Redesigning a nanobody against a Bacteroidota J domain-containing protein

We begin with a 116-residue nanobody that lay against a largely helical surface of its target, a J domain-containing protein from Bacteroidota. The structures and binding effects all came from computation, not from measurement. Numbering is sequential along each chain, with no antibody scheme.

The target: MANRFLTGYKTYNTKDGYGNPSEWKKAFQQRMSVDEAKGILSSGEKTPHEILGVSKDATTKQIKTAYHNLLHIWHPDKNPDRLEEATTMTRKIVAAYTLLTE

The starting nanobody: EVQLQASGGGLVQAGGSLRLSCAASRSDLSNNVVGWYRQAPGKQRELVASIGPAGVAQYPDSVKGRFAISRDNAENTVYLQMNSLKPEDTAVYYCNTFDDDGRPFWGQGTQVTVSS

Predicted structure:
């Protein structure tokens, strides 16, 4: 069964072999609610800032930059040998970003 | 133009340790996530560690507890400490980061060979 979290993601060919992270961000911007994000992170020990690897004092720009970088790194299409782990991490990354930008 | 150089690879016996370095020129690594990847023959390149601007690391389960990523922003360098090395860790290791537009940049790889 296809992973529902990946619905709406696009993979774009580039000369570097990886998709454009900004296009992925557009595809997912409006798909996760605050309530869904809280649910995903409720069992974890890491804060949204810790998940994105930014300081508590991070600006909105710094939060967006880290989010964009981590989505590129952890996307399931770039981690085919660990699809479940990559999908879980990607969900946490999106959830953390959702909560920090609400 | 960002230029990344991964170094520190070599031949090591199983159980040994190596420390890899990723140094950047013409760009400040401190504002972006840096990742270490590896690629073994016949396999796709896979992430082994990432570190955010605040120094918080993430690891896949396959290396958790054995590898440690760190950054030294004063030296504009990111390190990968690899301990308890296994023959399965044999690969070319690469580092990557991103420019201000989110485009990934890769360094040249460094060969790590772990003999039994």
């Amino acid at each position: 069964m296809a992973n529902r979290f990946l619905t709406g993601y696009k993979t774009y060919n580039t000369k570097d072999g990886y998709g454009n992270p900004s296009e992925w961000k557009k595809a997912f911007q409006q798909r996760m609610s605050v309530d869904e994000a809280k649910g995903i992170l409720s069992s974890g020990e890491k804060t949204p800032h810790e998940i994105l690897g930014v300081s508590k004092d991070a600006t909105t720009k710094q939060i967006k930059t880290a989010y964009h970088n981590l989505l590129h790194i952890w996307h399931p299409d770039k981690n085919p040998d660990r699809l479940e782990e990559a999908t879980t991490m990607t969900r946490k990354i999106v959830a953390a970003y959702t909560l920090l930008t609400e | 133009e960002v230029q990344l150089q991964a170094s520190g690879g070599g031949l090591v016996q199983a159980g040994g340790s190596l420390r890899l370095s990723c140094a950047a020129s013409r760009s400040d690594l401190s504002n972006n996530v840096v990742g270490w990847y590896r690629q073994a023959p016949g396999k796709q390149r896979e992430l082994v560690a990432s570190i955010g601007p605040a120094g918080v690391a993430q690891y896949p389960d396959s290396v958790k507890g054995r590898f440690a990523i760190s950054r030294d922003n004063a030296e504009n360098t990111v390190y990968l400490q690899m301990n308890s090395l296994k023959p399965e860790d044999t690969a070319v290791y690469y580092c990557n980061t991103f420019d201000d537009d989110g485009r990934p940049f890769w360094g040249q790889g460094t060969q790590v060979t772990v003999s039994s």

The binder's V33, in CDR1, and F98, in CDR3, rested on the target helix carrying N69 and I73. In CDR2, A54 and V56 met the target loop around G53, while Q58 reached target K46, I51 and M89. The framework joined in, with L47 and P60 against target W74 and E46 forming a salt bridge with target R82. Each candidate was built on the best design so far, the incumbent.

We start with S50→G and F98→L. Basically, they pushed predicted binding sharply downward. Binder S50, in CDR2, had only grazed target L70, I73 and W74, while F98 had packed against target N69, H72 and I73. The candidate had no reliable pose, and either substitution could have been responsible.

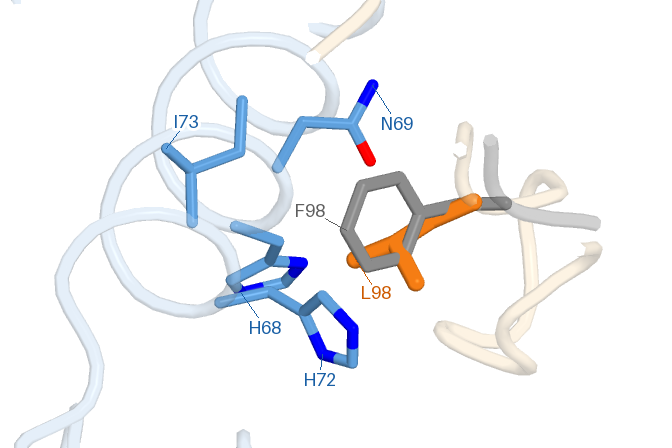
F98→L near target H68, N69, H72 and I73, with the old side chain gray, the new one orange and target residues blue. In every panel, a dashed line is a polar contact in that particular model; the discussion ignores those that don't recur across predictions.

Per the model, A57→V with P104→T probably impaired recognition severely. A57, in CDR2, had brushed target K46, and P104, in CDR3, had rested on target H72. With no trustworthy placement, the contacts offered no explanation.

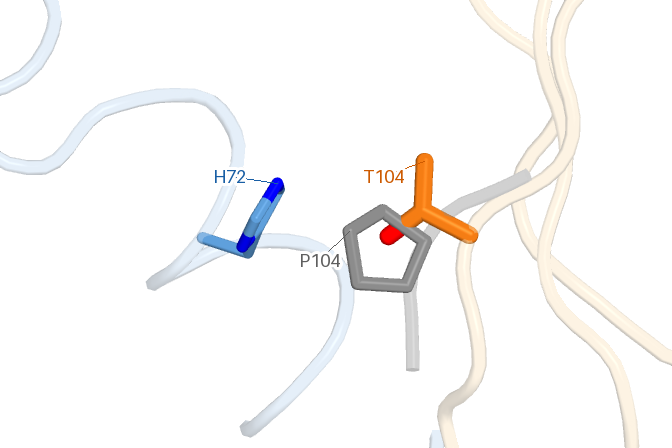
P104→T beside target H72.

In the V56→H variant, the binder's predicted hold was much stronger. Valine had touched only target G53, whereas histidine also reached target E50. Its longer, polar ring plausibly suited that acidic neighbor. Elsewhere, binder S50 gained packing on target I73 and a hydrogen bond to target W74, and binder Q58 settled against that tryptophan too. This became the incumbent.

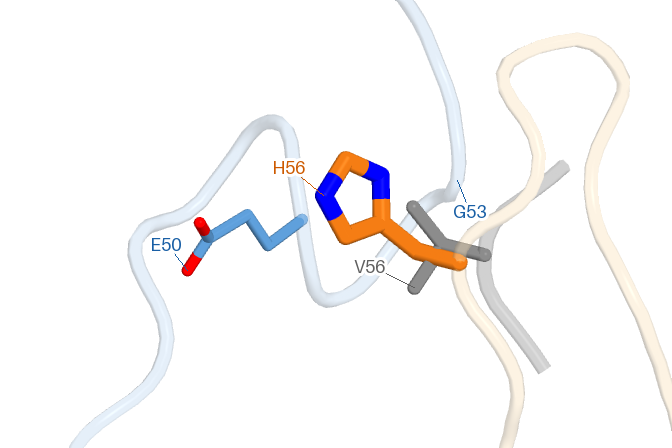
V56→H beside target E50 and G53.

Together, V33→Y, Y59→H and P104→N drove computed binding steeply down, leaving no dependable pose. V33 had nestled among target A66, N69, L70 and I73, where tyrosine may have been too bulky. But P104's contact with target H72 and Y59's light touch on target W74 and E85 were also in play.

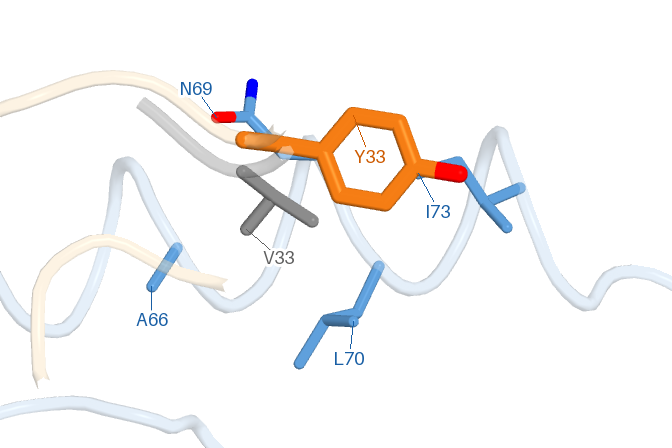
V33→Y, laid onto the earlier pose, with target A66, N69, L70 and I73.

The model suggested that A54→Q badly impaired recognition. Alanine had made a backbone-to-backbone hydrogen bond with target G53 and packed on target V54 and S55. The variant could not be placed confidently, so this close approach probably left little room for glutamine.

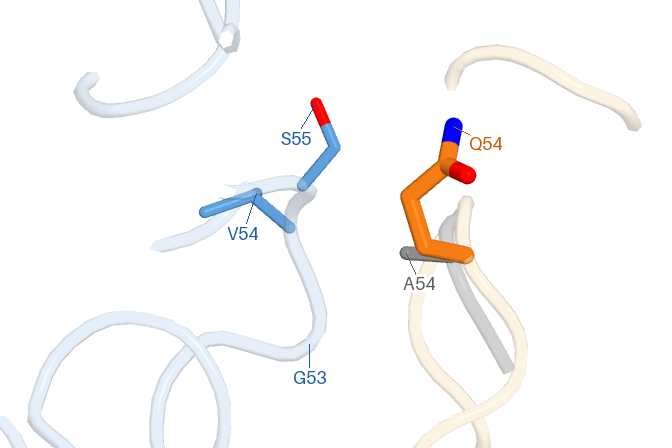
A54→Q beside target G53, V54 and S55.

With G35→I, the predicted hold was far weaker, and no convincing pose emerged. This CDR1 glycine had just skimmed target I73. A large, branched side chain may have overfilled the gap.

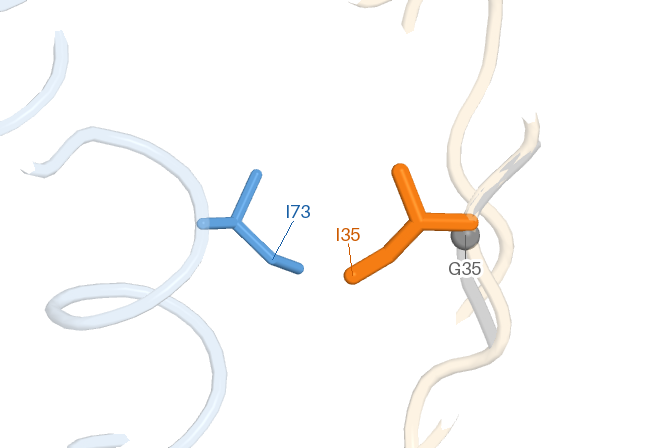
G35→I facing target I73.

F98→V sent predicted binding far downward, again without a credible pose. Phenylalanine had spanned target N69, H72 and I73. Leucine had fared similarly as part of a pair, but this lone substitution suggested that the broad ring mattered.

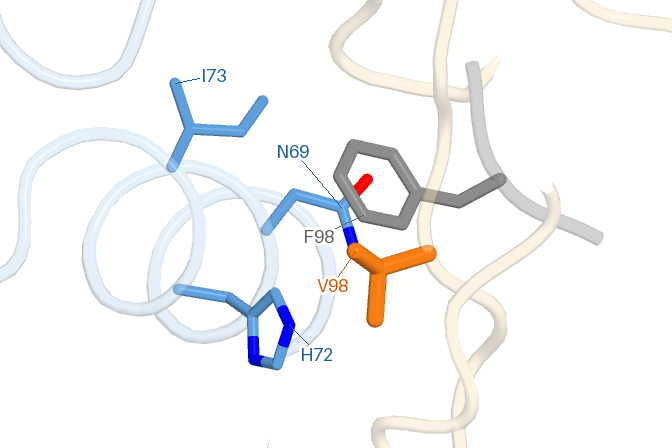
F98→V with target N69, H72 and I73.

According to the model, V33→N, H56→Y and Q58→N greatly impaired recognition. Binder N33 kept its backbone hydrogen bond to target N69 but lost target A66, and Y56 retained histidine's partners. The shorter N58 still bonded to target K46 but no longer reached target I51, W74 or M89. Binder S50 and P60 also let go of that tryptophan. Thinner packing was a plausible cause, though no one substitution could be blamed.

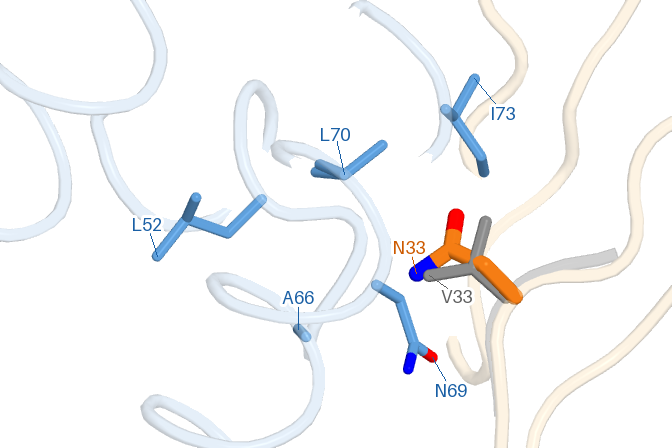
V33→N among target L52, A66, N69, L70 and I73.

In the variant carrying N32→L and V33→T, the modelled hold was much weaker and the pose uncertain. Binder N32 had scarcely met target T65 and N69. Threonine resembles valine in shape, but its hydroxyl may have been unwelcome near target L70 and I73.

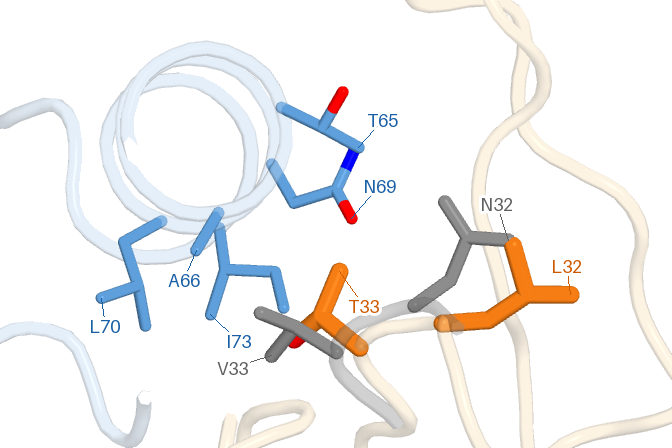
V33→T and N32→L, laid onto the earlier pose, with target T65, A66, N69, L70 and I73.

Basically, Y59→I with P104→E pushed predicted binding upward. Binder I59 grazed target W74 and E85 just as tyrosine had, and E104 made no steady contact where proline had rested on target H72. The contacts did not explain the gain, but both substitutions entered the incumbent.

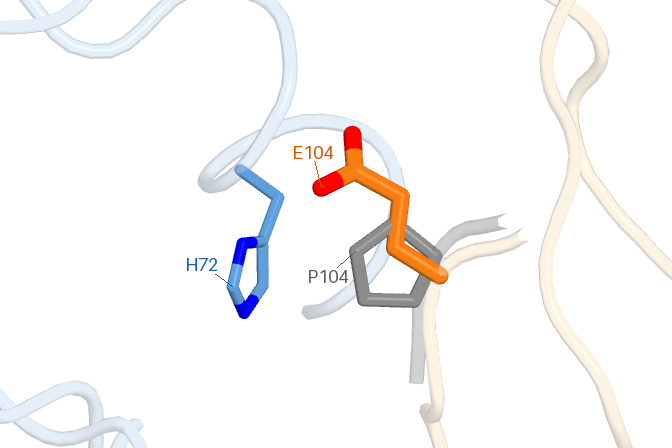
P104→E near target H72.

Per the model, V33→P, S50→G and A54→P severely impaired recognition, and no firm pose remained. Binder V33 and A54 had made backbone hydrogen bonds to target N69 and G53, and proline both constrains the backbone and lacks an amide hydrogen. Glycine also removed the hydroxyl that had bonded to target W74. Any of these might have mattered.

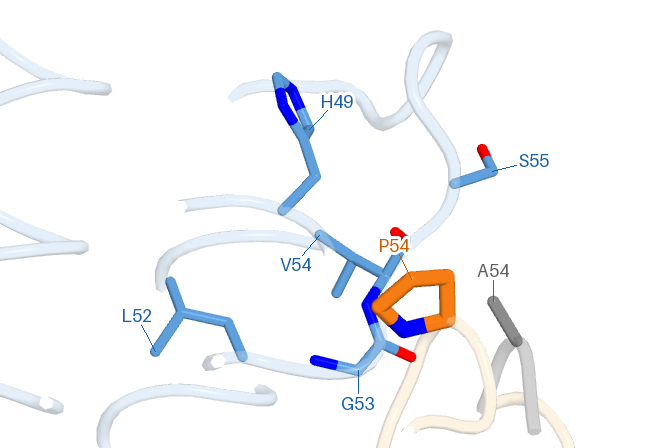
A54→P, laid onto the earlier pose, with target H49, L52, G53, V54 and S55.

With P53→H and Q58→W, the computed hold was far weaker. Binder H53 packed on target V54 and Q62, where proline had made only glancing contacts. W58 still met target W74 and M89 but gave up the hydrogen bonds to target K46 and I51. The pose shifted, perhaps to accommodate the bulk. Binder E104 gained a salt bridge to target K78, but binder S50 lost its contacts with target I73 and W74.

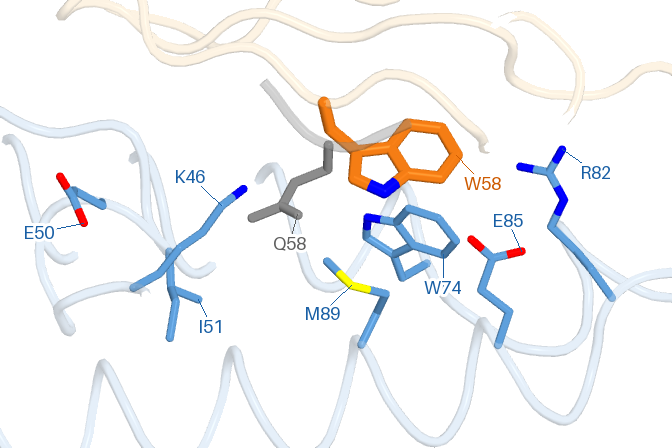
Q58→W among target K46, E50, I51, W74, R82, E85 and M89.

L29→I, G35→A and Q58→L moved predicted binding upward. Binder position 29 made no steady contact before or after. A35 packed on target I73, apparently fitting where isoleucine had not. L58 traded glutamine's hydrogen bonds for packing against target K46, L70, W74, M89 and I93, a mostly oily pocket that would suit leucine. The credit could not be divided, and all three joined the incumbent.

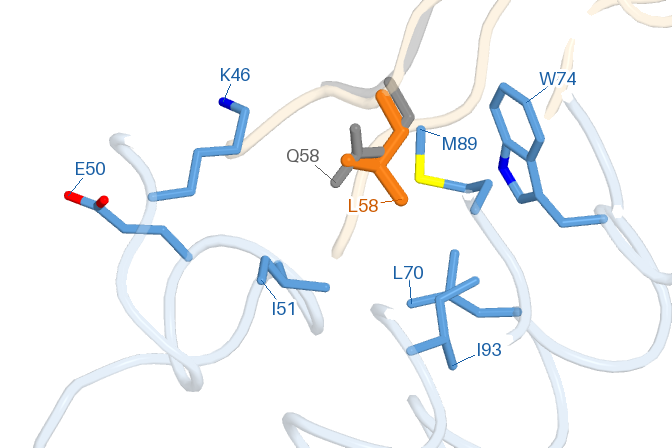
Q58→L among target K46, E50, I51, L70, W74, M89 and I93.

By the model's account, P53→M probably left recognition intact. Unlike proline, methionine made a backbone hydrogen bond with target G53 and packed on target Q62, T65 and A66. Binder N31 gained a bond to target Q62, but binder V33 lost target A66. The extra contacts brought no clear advantage, and the incumbent stayed.

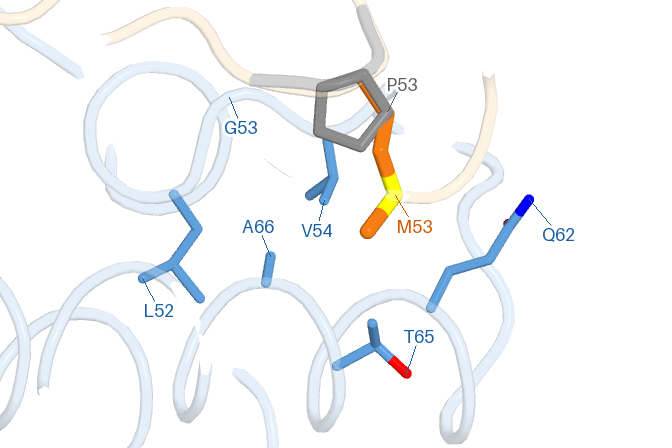
P53→M with target L52, G53, V54, Q62, T65 and A66.

In the P53→W and L58→I variant, the expected hold was much weaker. Binder W53 bonded to the backbone of target G53 and packed on target V54, A58 and Q62. Binder I58 kept target W74 and M89 but lost K46, L70 and I93. Branching closer to the backbone may have cost it reach, although the tryptophan could also have contributed.

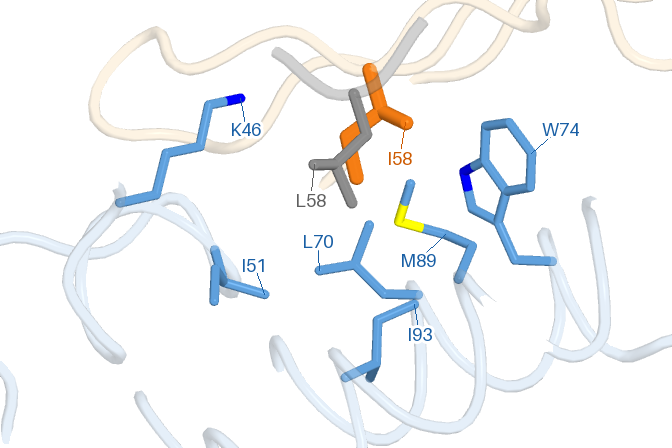
L58→I among target K46, I51, L70, W74, M89 and I93.

N32→Y, V33→T and A54→T pushed computed binding downward. Binder Y32 gained packing on target T65, and T54 added a hydrogen bond to the backbone of target G53. However, binder T33 lost target A66 and L70, and binder H56 slipped off target G53. The lost packing may have outweighed the additions.

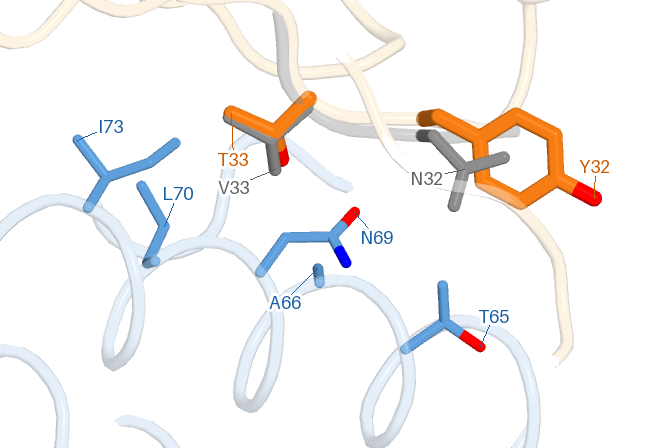
V33→T and N32→Y with target T65, A66, N69, L70 and I73.

Per the model, A57→G, N96→Q and D101→P probably left recognition about the same. Binder positions 57 and 96 still only brushed target K46 and I73, respectively, and position 101 made no steady contact. Binder H56 and L58 each shed one partner without evident cost, and the incumbent remained.

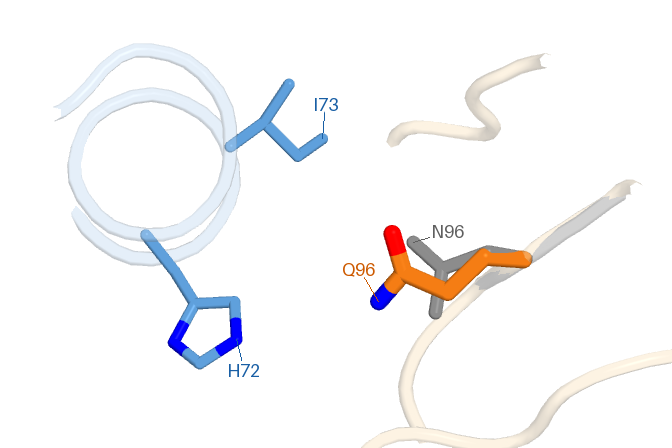
N96→Q near target H72 and I73.

The best design overall therefore carried L29→I, G35→A, V56→H, Q58→L, Y59→I and P104→E. It was predicted to bind far better than the start, with a confidently modelled interface. In this complex, binder E104 did pack against and hydrogen-bond to target H72.

The final nanobody: EVQLQASGGGLVQAGGSLRLSCAASRSDISNNVVAWYRQAPGKQRELVASIGPAGHALIPDSVKGRFAISRDNAENTVYLQMNSLKPEDTAVYYCNTFDDDGREFWGQGTQVTVSS

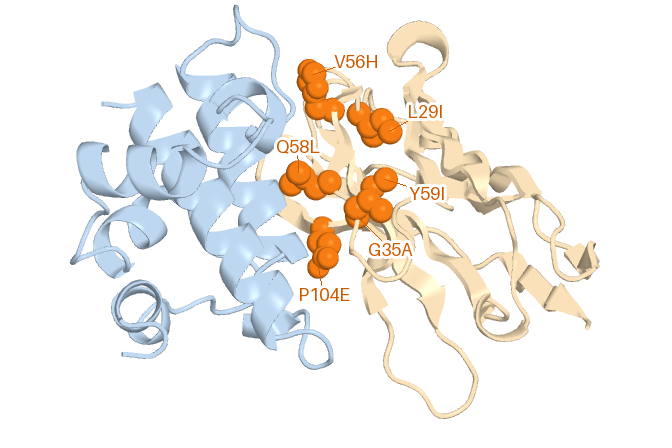
The final complex, with the target pale blue, the binder pale orange and side chains that differ from the start as orange spheres.

So what did this target want? The predictions favored nonpolar side chains of the right size around target L70, I73 and W74: valine at binder position 33, alanine at 35, phenylalanine at 98, and leucine at 58 reaching toward target M89 and I93. Along the target's G53 loop, they favored a small alanine at binder position 54 and histidine at 56, the one gain traced to a single substitution. The best design also kept binder S50 bonded to target W74, framework L47 and P60 packed against it, and framework E46 paired with target R82.

The clearest things to avoid were glutamine at binder position 54, isoleucine at 35 and valine at 98. Every candidate that replaced V33 or S50 also fared worse, though always with other substitutions present. Extra contacts alone were no guarantee, and the predictions favored designs that preserved the central packing.